The binder covers a surface of TonB, an energy transducer from Shewanella, made up of an exposed strand edge, the loops beside it and parts of nearby helices. The starting design, a minibinder of 63 residues, pairs its strand with that edge and rests its first and second helices on the surrounding surface.

Target sequence: MKLPLLVGGLLLLAGCQTSDNATATKPDPNQIKYVDLTREDTKDLLEKYWVISKRVEPRYNIEAAKKGLSGCVTTTVGIGSDGSLVGYKVTDSFPQGLFDQQAIASLQQWHWQATEANVDKVPVLTQVTLVFLLADRAHNMAEVEQHCNITPPAKS

Starting design: QDEYDEEFEKQLRRVRKIVKRLRGKKNIRVYVLTPKMYRKMLENGDDDEAFVDAEEFLEEEEQ

The two are predicted to dock like this:
Amino acid sequence: MKLPLLVGGLLLLAGCQTSDNATATKPDPNQIKYVDLTREDTKDLLEKYWVISKRVEPRYNIEAAKKGLSGCVTTTVGIGSDGSLVGYKVTDSFPQGLFDQQAIASLQQWHWQATEANVDKVPVLTQVTLVFLLADRAHNMAEVEQHCNITPPAKS
Amino acid sequence: QDEYDEEFEKQLRRVRKIVKRLRGKKNIRVYVLTPKMYRKMLENGDDDEAFVDAEEFLEEEEQ
Repeated sequence: MKLPLLVGGLLLLAGCQTSDNATATKPDPNQIKYVDLTREDTKDLLEKYWVISKRVEPRYNIEAAKKGLSGCVTTTVGIGSDGSLVGYKVTDSFPQGLFDQQAIASLQQWHWQATEANVDKVPVLTQVTLVFLLADRAHNMAEVEQHCNITPPAKS
Repeated sequence: QDEYDEEFEKQLRRVRKIVKRLRGKKNIRVYVLTPKMYRKMLENGDDDEAFVDAEEFLEEEEQ
């Protein structure tokens, strides 16, 4: 049994498929257009679009606790049309990298629900800062206050 | 060594001031690990969810 290889099949081009004009492309899920709510003048608008429906609190890094370390992580978060975290970027972290894993593990389990005003379920970028404090034992409290911008106002 | 106790008390008051300043800010979540919670973490080894929210921390300290 000898099956011919389709070497001569290239001549069947008459009238094929150029009517497939790919103008109806599916949206690339990685090309989400966000409303940017990360700026100081827009950060309070998040509640017009999305409200927390599920929050999973972060764990404290136990090795950091043993070393007497407090810190913070600031993350830009993309909230997708289904209310899930669809992307993140750590934009500030102190001590660098120390609490990132705990912060991200928490944020990835958060869920938002679109408000009634957000009929179109508009995706947004927002910024979330998680601050991790030991109540009375941090060896780095002065550095944390400065780097995380949490210093109480000076009295004067 | 009373200086050890004074340092802990000073820091506790400082943390309380920070938490009070930051409550009401919408894009910041503050998590406080108290000495009691830390001891529980050491005893259990994997009790990762033993946090108090900033408002709960402030209320407990006033009781």

All structures and changes in binding described here are computed, and none is measured. Each trial alters the template, meaning the best design so far, and is compared with it. Replaced residues belong to the binder, and the residues they contact belong to the target.

The first trial is R29P. Arg29, in the binder's strand, lies against Leu130 and the like-charged Arg55, and forms backbone hydrogen bonds with Thr129 and Val131. With this replacement, predicted recognition of the target continues essentially unaltered, and the template stays. Proline touches Trp110, Val128 and Leu130 but, lacking an amide hydrogen, gives up the bond to Thr129. Relief from charge repulsion may offset that loss.

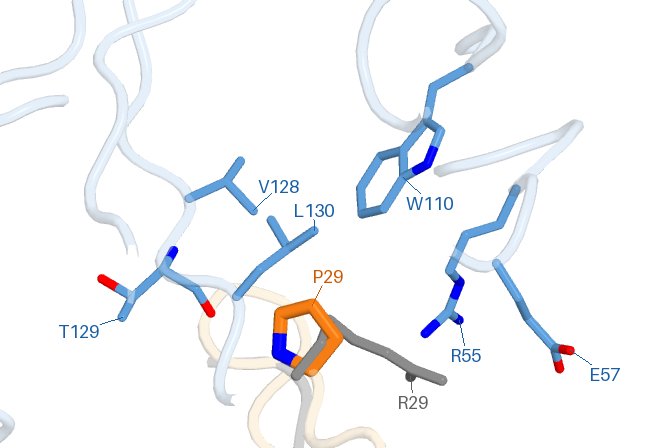
R29P near target Arg55, Trp110, Val128 and Leu130, with the old side chain gray, the new one orange and the target's residues blue. Only one of the repeated predictions is pictured each time, with dashes for its possible hydrogen bonds; only those that persist from model to model count as bonds in the text.

Q11M changes a glutamine in the first helix that touches Asp136 and Ala138 and hydrogen bonds to the backbone of Arg137 and Ala138. The variant is expected to bind much as before and is not kept. Methionine retains only the Asp136 contact, so those hydrogen bonds seem to contribute little in the starting design.

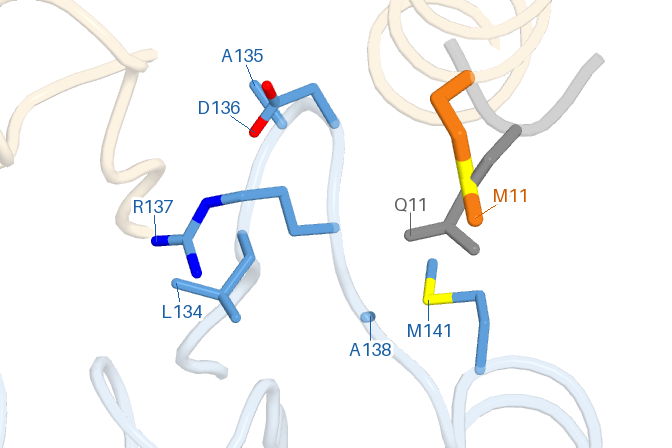
Q11M beside target Asp136, Arg137 and Ala138.

V32W/E61M combines a strand position that touches Ala135 with one in the third helix that has no steady target contact. The resulting complex is predicted to be tighter, and this design becomes the template. Trp32 only grazes Leu133 and Ala135, and Met61 stays clear of the target. Elsewhere, binder Tyr38 gains contact with target Leu134 and the Ala65 backbone, and binder Asp48 gains a hydrogen bond to target Arg59, while the first helix loses some contacts. The binder may settle differently, but neither replacement can be credited alone.

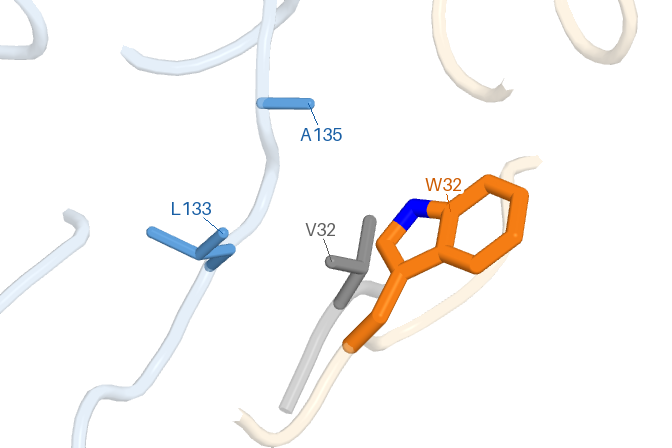
V32W beside target Leu133 and Ala135.

Y31I replaces a strand tyrosine that rests on Glu57, Pro58 and Leu130 while its backbone pairs with Val131 and Leu133. Predicted binding moves downward, so the tyrosine stays. Isoleucine preserves the pairing and touches Glu57 and Pro58, but no longer reaches Leu130. A short, branched side chain probably covers this patch less well than a ring.

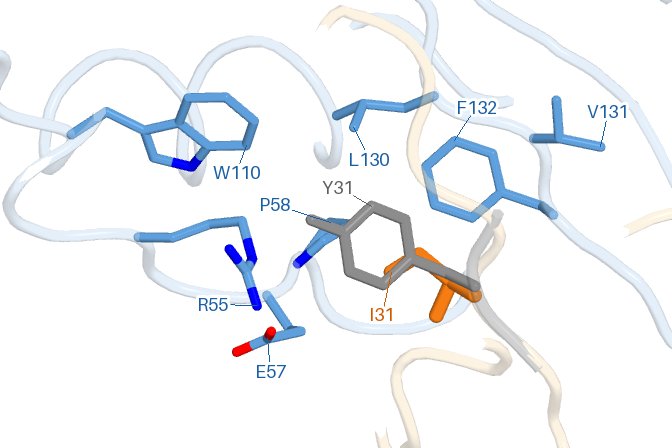
Y31I among target Glu57, Pro58 and Leu130.

In R39H/A50L, Arg39 of the second helix has no steady contact, and Ala50, in a loop, brushes Glu57, Pro58 and Arg59. The modelled complex is about as tight as the template's, and the pair is dropped. His39 hydrogen bonds to Arg137 and Leu50 leans on Arg59, but such peripheral contacts may be too exposed to water to add much.

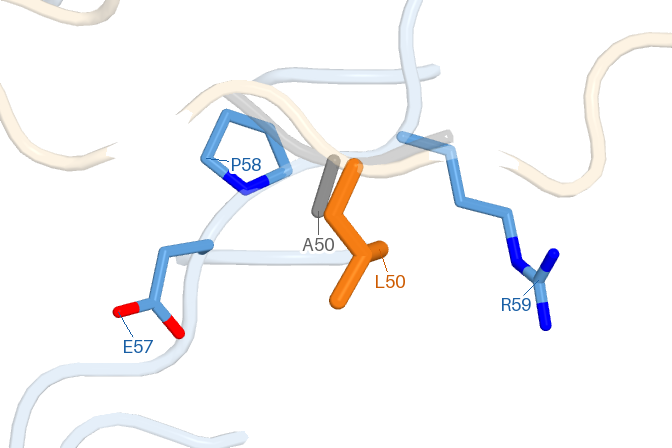
A50L beside target Glu57, Pro58 and Arg59.

E7P replaces a glutamate in the first helix that forms a salt bridge with Arg137. Incorporating it reduces predicted affinity, and it is set aside. Proline makes only glancing contact with Asp136. It removes the charge pair and can also disturb a helix, and either effect could account for the decline.

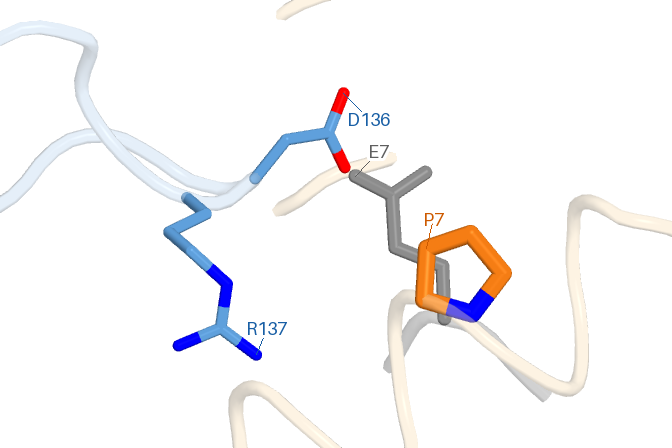
E7P near target Asp136 and Arg137.

Q11N/A50P comes next. In the current template, Gln11 hydrogen bonds to the Leu134 backbone and touches Ala135, while Ala50 skims Glu57 to Arg59. With these replacements, recognition is expected to deteriorate, and the template stands. Asn11 keeps the Ala135 contact but loses the hydrogen bond, perhaps because it is shorter. Pro50 touches as lightly as alanine, though a backbone hydrogen bond between binder Glu49 and target Tyr60 disappears. Either replacement could be responsible.

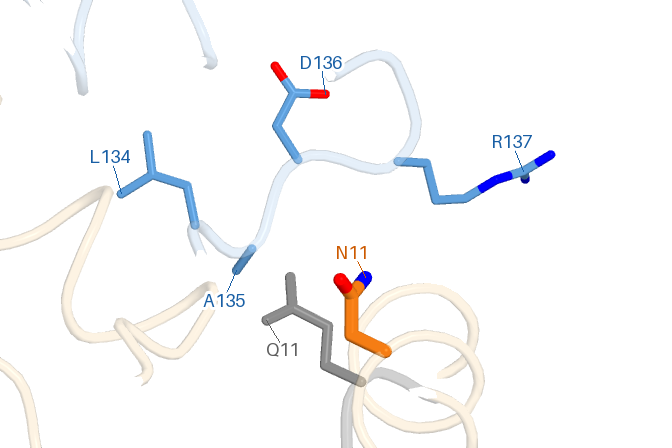
Q11N beside target Leu134 and Ala135.

F51L alters a loop phenylalanine that nestles among Pro58, Arg59, Tyr60 and Phe132 and makes a backbone hydrogen bond with Pro58. The binder is now predicted to bind more readily, and Leu51 joins Trp32 and Met61 in the template. Leucine keeps the same partners, so these alone do not explain the gain. Its smaller, more flexible side chain may fit the hollow better. Binder Glu56 also gains a salt bridge with target Arg55, although binder Tyr38 loses some contacts.

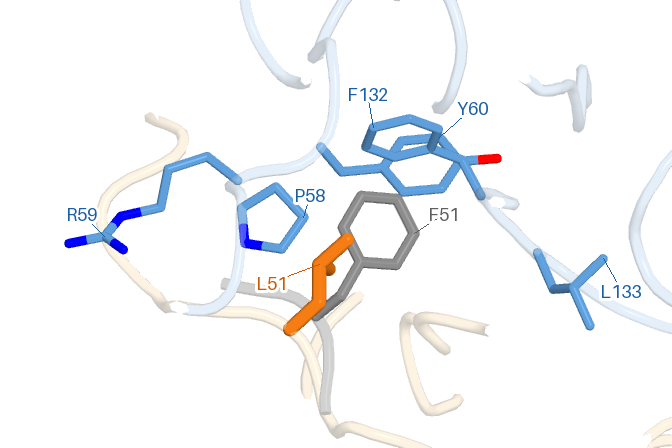
F51L among target Pro58, Arg59, Tyr60 and Phe132.

Y31W/E49D changes the tyrosine over Glu57, Pro58 and Leu130, along with a loop glutamate that grazes Pro58 and Arg59. The predicted complex is no different in strength from the template's, and the pair is not adopted. Trp31 extends to Arg55 and Trp110, Asp49 remains marginal, and binder Glu56 loses its salt bridge. The patch seems to accept a larger ring without clearly rewarding it.

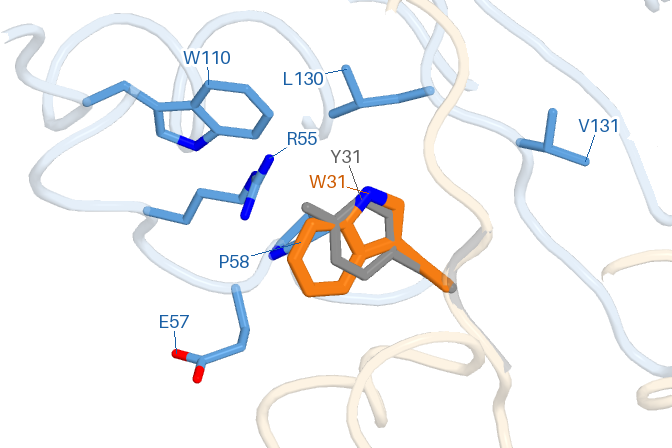
Y31W among target Arg55, Glu57, Pro58, Trp110 and Leu130.

L51P replaces the leucine set among Pro58, Arg59, Tyr60 and Phe132. Predicted binding moves in neither direction, and leucine stays. Proline retains Arg59 and Tyr60 but loses Phe132 and Pro58, including the backbone hydrogen bond. A stiffer loop, or new contacts such as binder Tyr38 with target Leu134, may compensate.

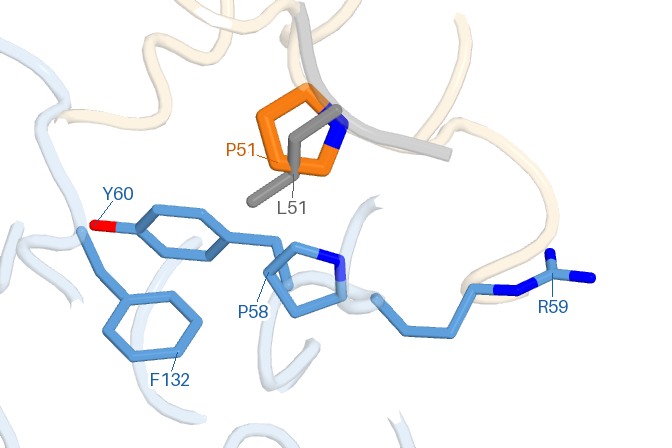
L51P near target Pro58, Arg59, Tyr60 and Phe132.

Y31F removes the hydroxyl from the ring that covers Glu57, Pro58 and Leu130. This variant is modelled to bind as tightly as the template, which remains in place. Phenylalanine keeps all the same contacts. Together with the isoleucine and tryptophan results, this suggests that the aromatic ring matters and the hydroxyl is dispensable.

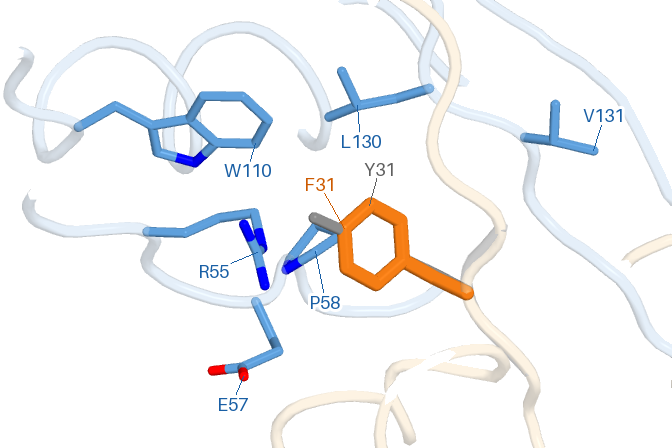
Y31F among target Glu57, Pro58 and Leu130.

In K26R/L42F, the loop residue Lys26 forms a salt bridge with Glu47, and Leu42 of the second helix touches Lys66. Incorporating the pair does not appreciably alter predicted affinity, and it is left out. Arg26 touches Glu47 without the salt bridge, Phe42 adds Ala65, and binder Asp48 gains a salt bridge with target Arg59. Small gains and losses may cancel.

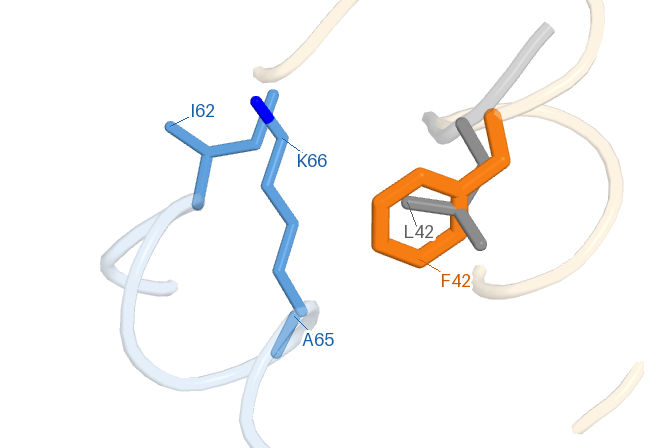
L42F beside target Ala65 and Lys66.

V30F enlarges a strand valine that sits against Val131 and Leu133. With it, predicted recognition deteriorates sharply, so valine is retained. Phe30 keeps these neighbors and reaches Ile150, but the binder's first helix loses the salt bridges from Glu7 to target Arg137 and from Arg14 to target Asp136. The ring is probably too bulky for this space and shifts the helix.

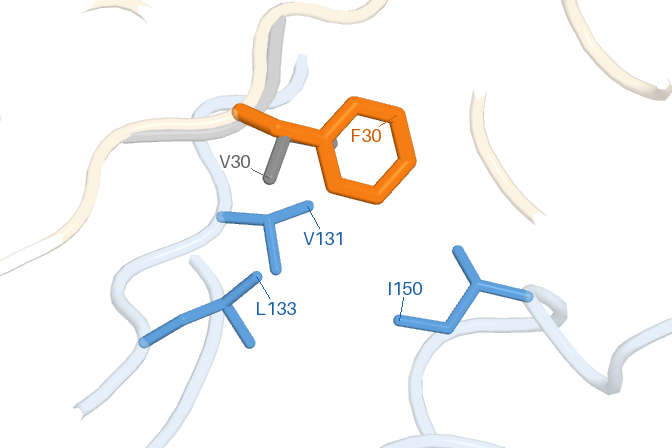
V30F among target Val131, Leu133 and Ile150.

A50P/E56D changes the alanine that skims Glu57 to Arg59, plus a glutamate in the third helix that pairs with Arg55 and lies near the like-charged Glu57. The binder is expected to bind as before, and the template holds. Pro50 rests on Arg59, while the shorter Asp56 loses the salt bridge and stays near Glu57. Tolerance of proline here hints that Q11N caused the earlier decline, though the template has since changed.

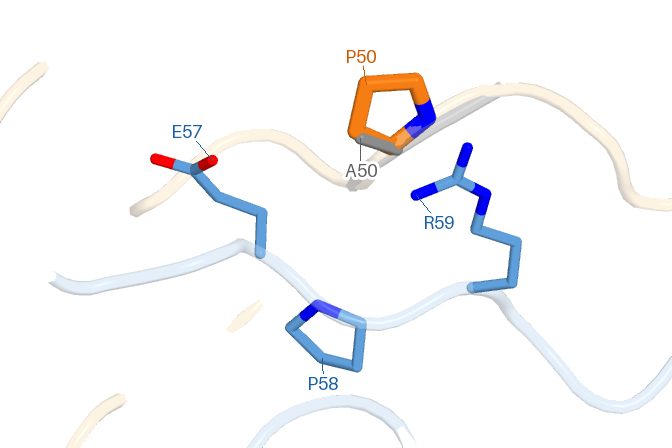
A50P beside target Glu57, Pro58 and Arg59.

L22V/Y31W alters a leucine in the first helix that touches Ile150, and the tyrosine over Glu57, Pro58 and Leu130. The complex is predicted to be looser than the template's, and the pair is discarded. Val22 still touches Ile150 and Trp31 adds Arg55, but binder Ile18 loses target Ile150 and binder Arg14 loses its salt bridge with target Glu145. Since Trp31 is tolerated alongside E49D, suspicion falls on valine, which is shorter and less suited to a helix, although it is not tested alone.

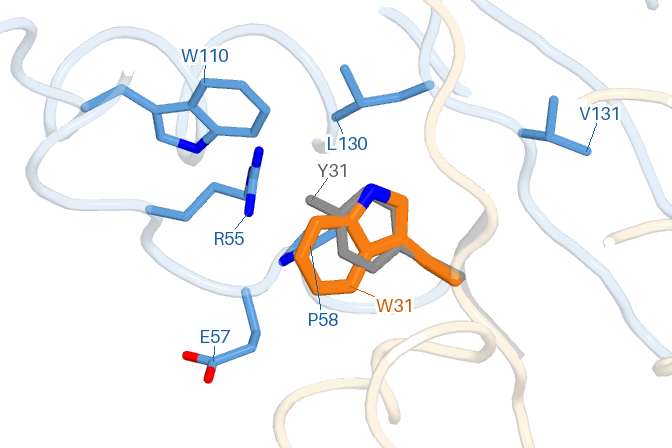
Y31W near target Arg55, Glu57, Pro58 and Leu130.

R14N replaces an arginine in the first helix that touches Ala135 and forms salt bridges with Asp136 and Glu145. Predicted binding shows no clear shift, and arginine stays. Asparagine keeps only Ala135. The charge pairs may be worth little once the cost of shedding water is paid.

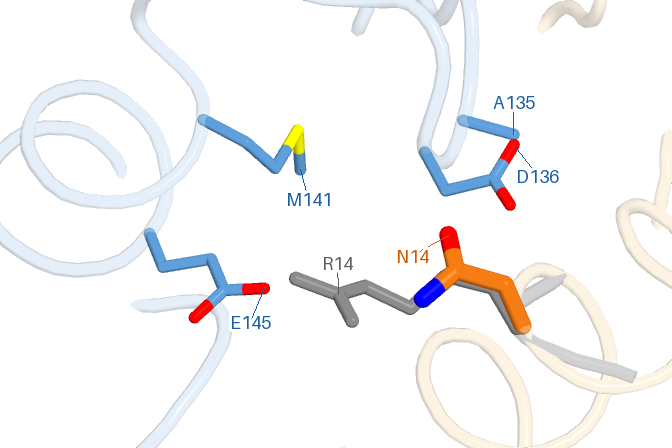
R14N near target Ala135, Asp136 and Glu145.

R21Q changes an arginine in the same helix that lies along Ile150 to Pro153 and hydrogen bonds to the Thr151 backbone. The variant's computed binding matches the template's, and it is not carried forward. Glutamine reproduces these contacts, suggesting that length and a hydrogen bond donor suffice without the charge.

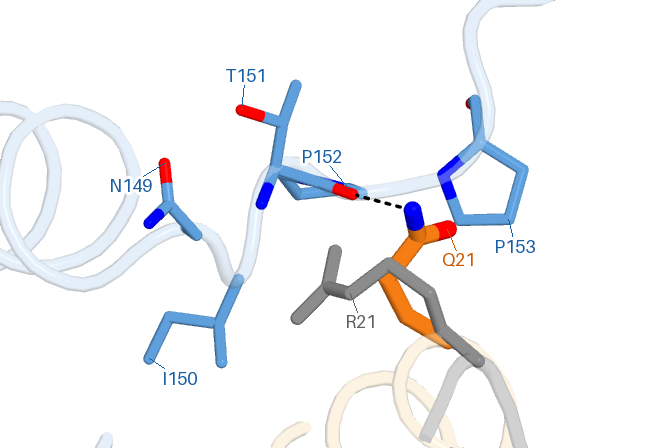
R21Q along target Ile150, Thr151, Pro152 and Pro153.

Q11Y replaces the glutamine that touches Ala135 and hydrogen bonds to the Leu134 backbone. Incorporating it lowers expected affinity, so glutamine remains. Tyrosine keeps the hydrogen bond and spreads over Leu134 to Asp136, while binder Lys10 loses target Asp136. The contacts give no clear explanation, though a rigid ring may fit less easily than flexible glutamine or methionine.

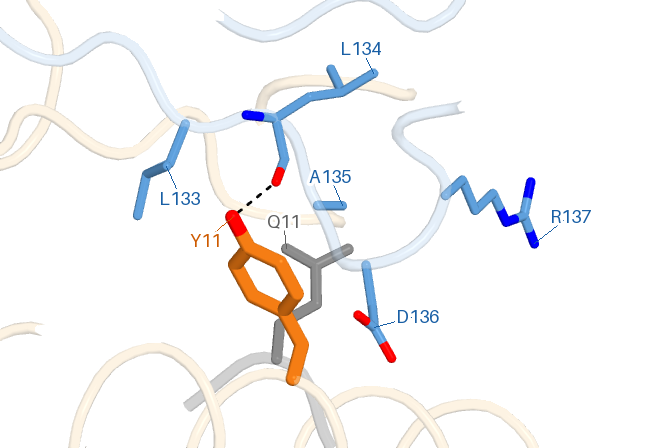
Q11Y beside target Leu134, Ala135 and Asp136.

E49D, this time alone, shortens the loop glutamate that grazes Pro58 and Arg59. Predicted recognition continues unaltered, and the template is unchanged. Aspartate is just as marginal. Binder Glu56 again loses its salt bridge with target Arg55, which suggests that this pairing matters little.

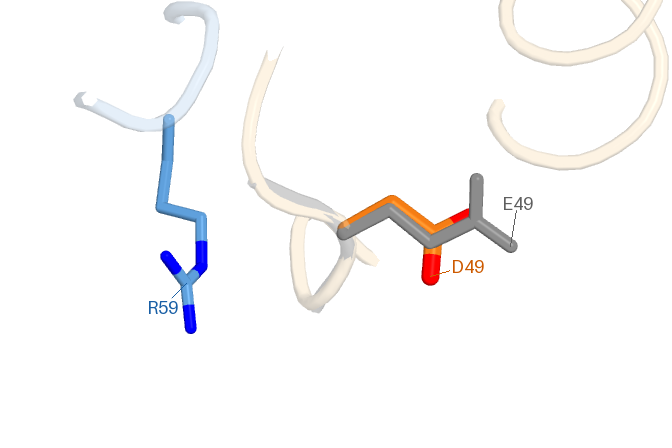
E49D beside target Arg59.

The best design overall carries V32W/F51L/E61M. It is predicted to bind far better than the starting design, and its interface is modelled with confidence.

Final design: QDEYDEEFEKQLRRVRKIVKRLRGKKNIRVYWLTPKMYRKMLENGDDDEALVDAEEFLEEMEQ

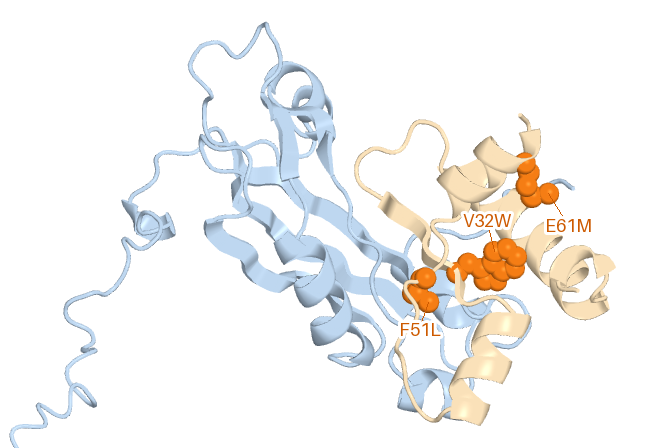
The whole final complex, with the target pale blue, the binder pale orange and the side chains that differ from the start as orange spheres.

For this target, the predictions favor a binder strand paired with target Thr129, Val131 and Leu133, with a compact hydrophobic side chain at binder position 30 and an aromatic ring at 31. They prefer leucine to phenylalanine at 51, against target Pro58, Tyr60 and Phe132. Trp32 and Met61 are favored as a pair, though they make little direct contact. In the first helix, the predictions support glutamate at 7 facing target Arg137, a flexible side chain of glutamine's length at 11 and, less certainly, leucine at 22 against target Ile150.

They disfavor bulk at 30 most strongly, and also isoleucine at 31, proline at 7, tyrosine at 11 and possibly asparagine at 11. The positive charges at 14, 21 and 29 appear individually dispensable, and extra contacts around the rim bring no clear predicted gain.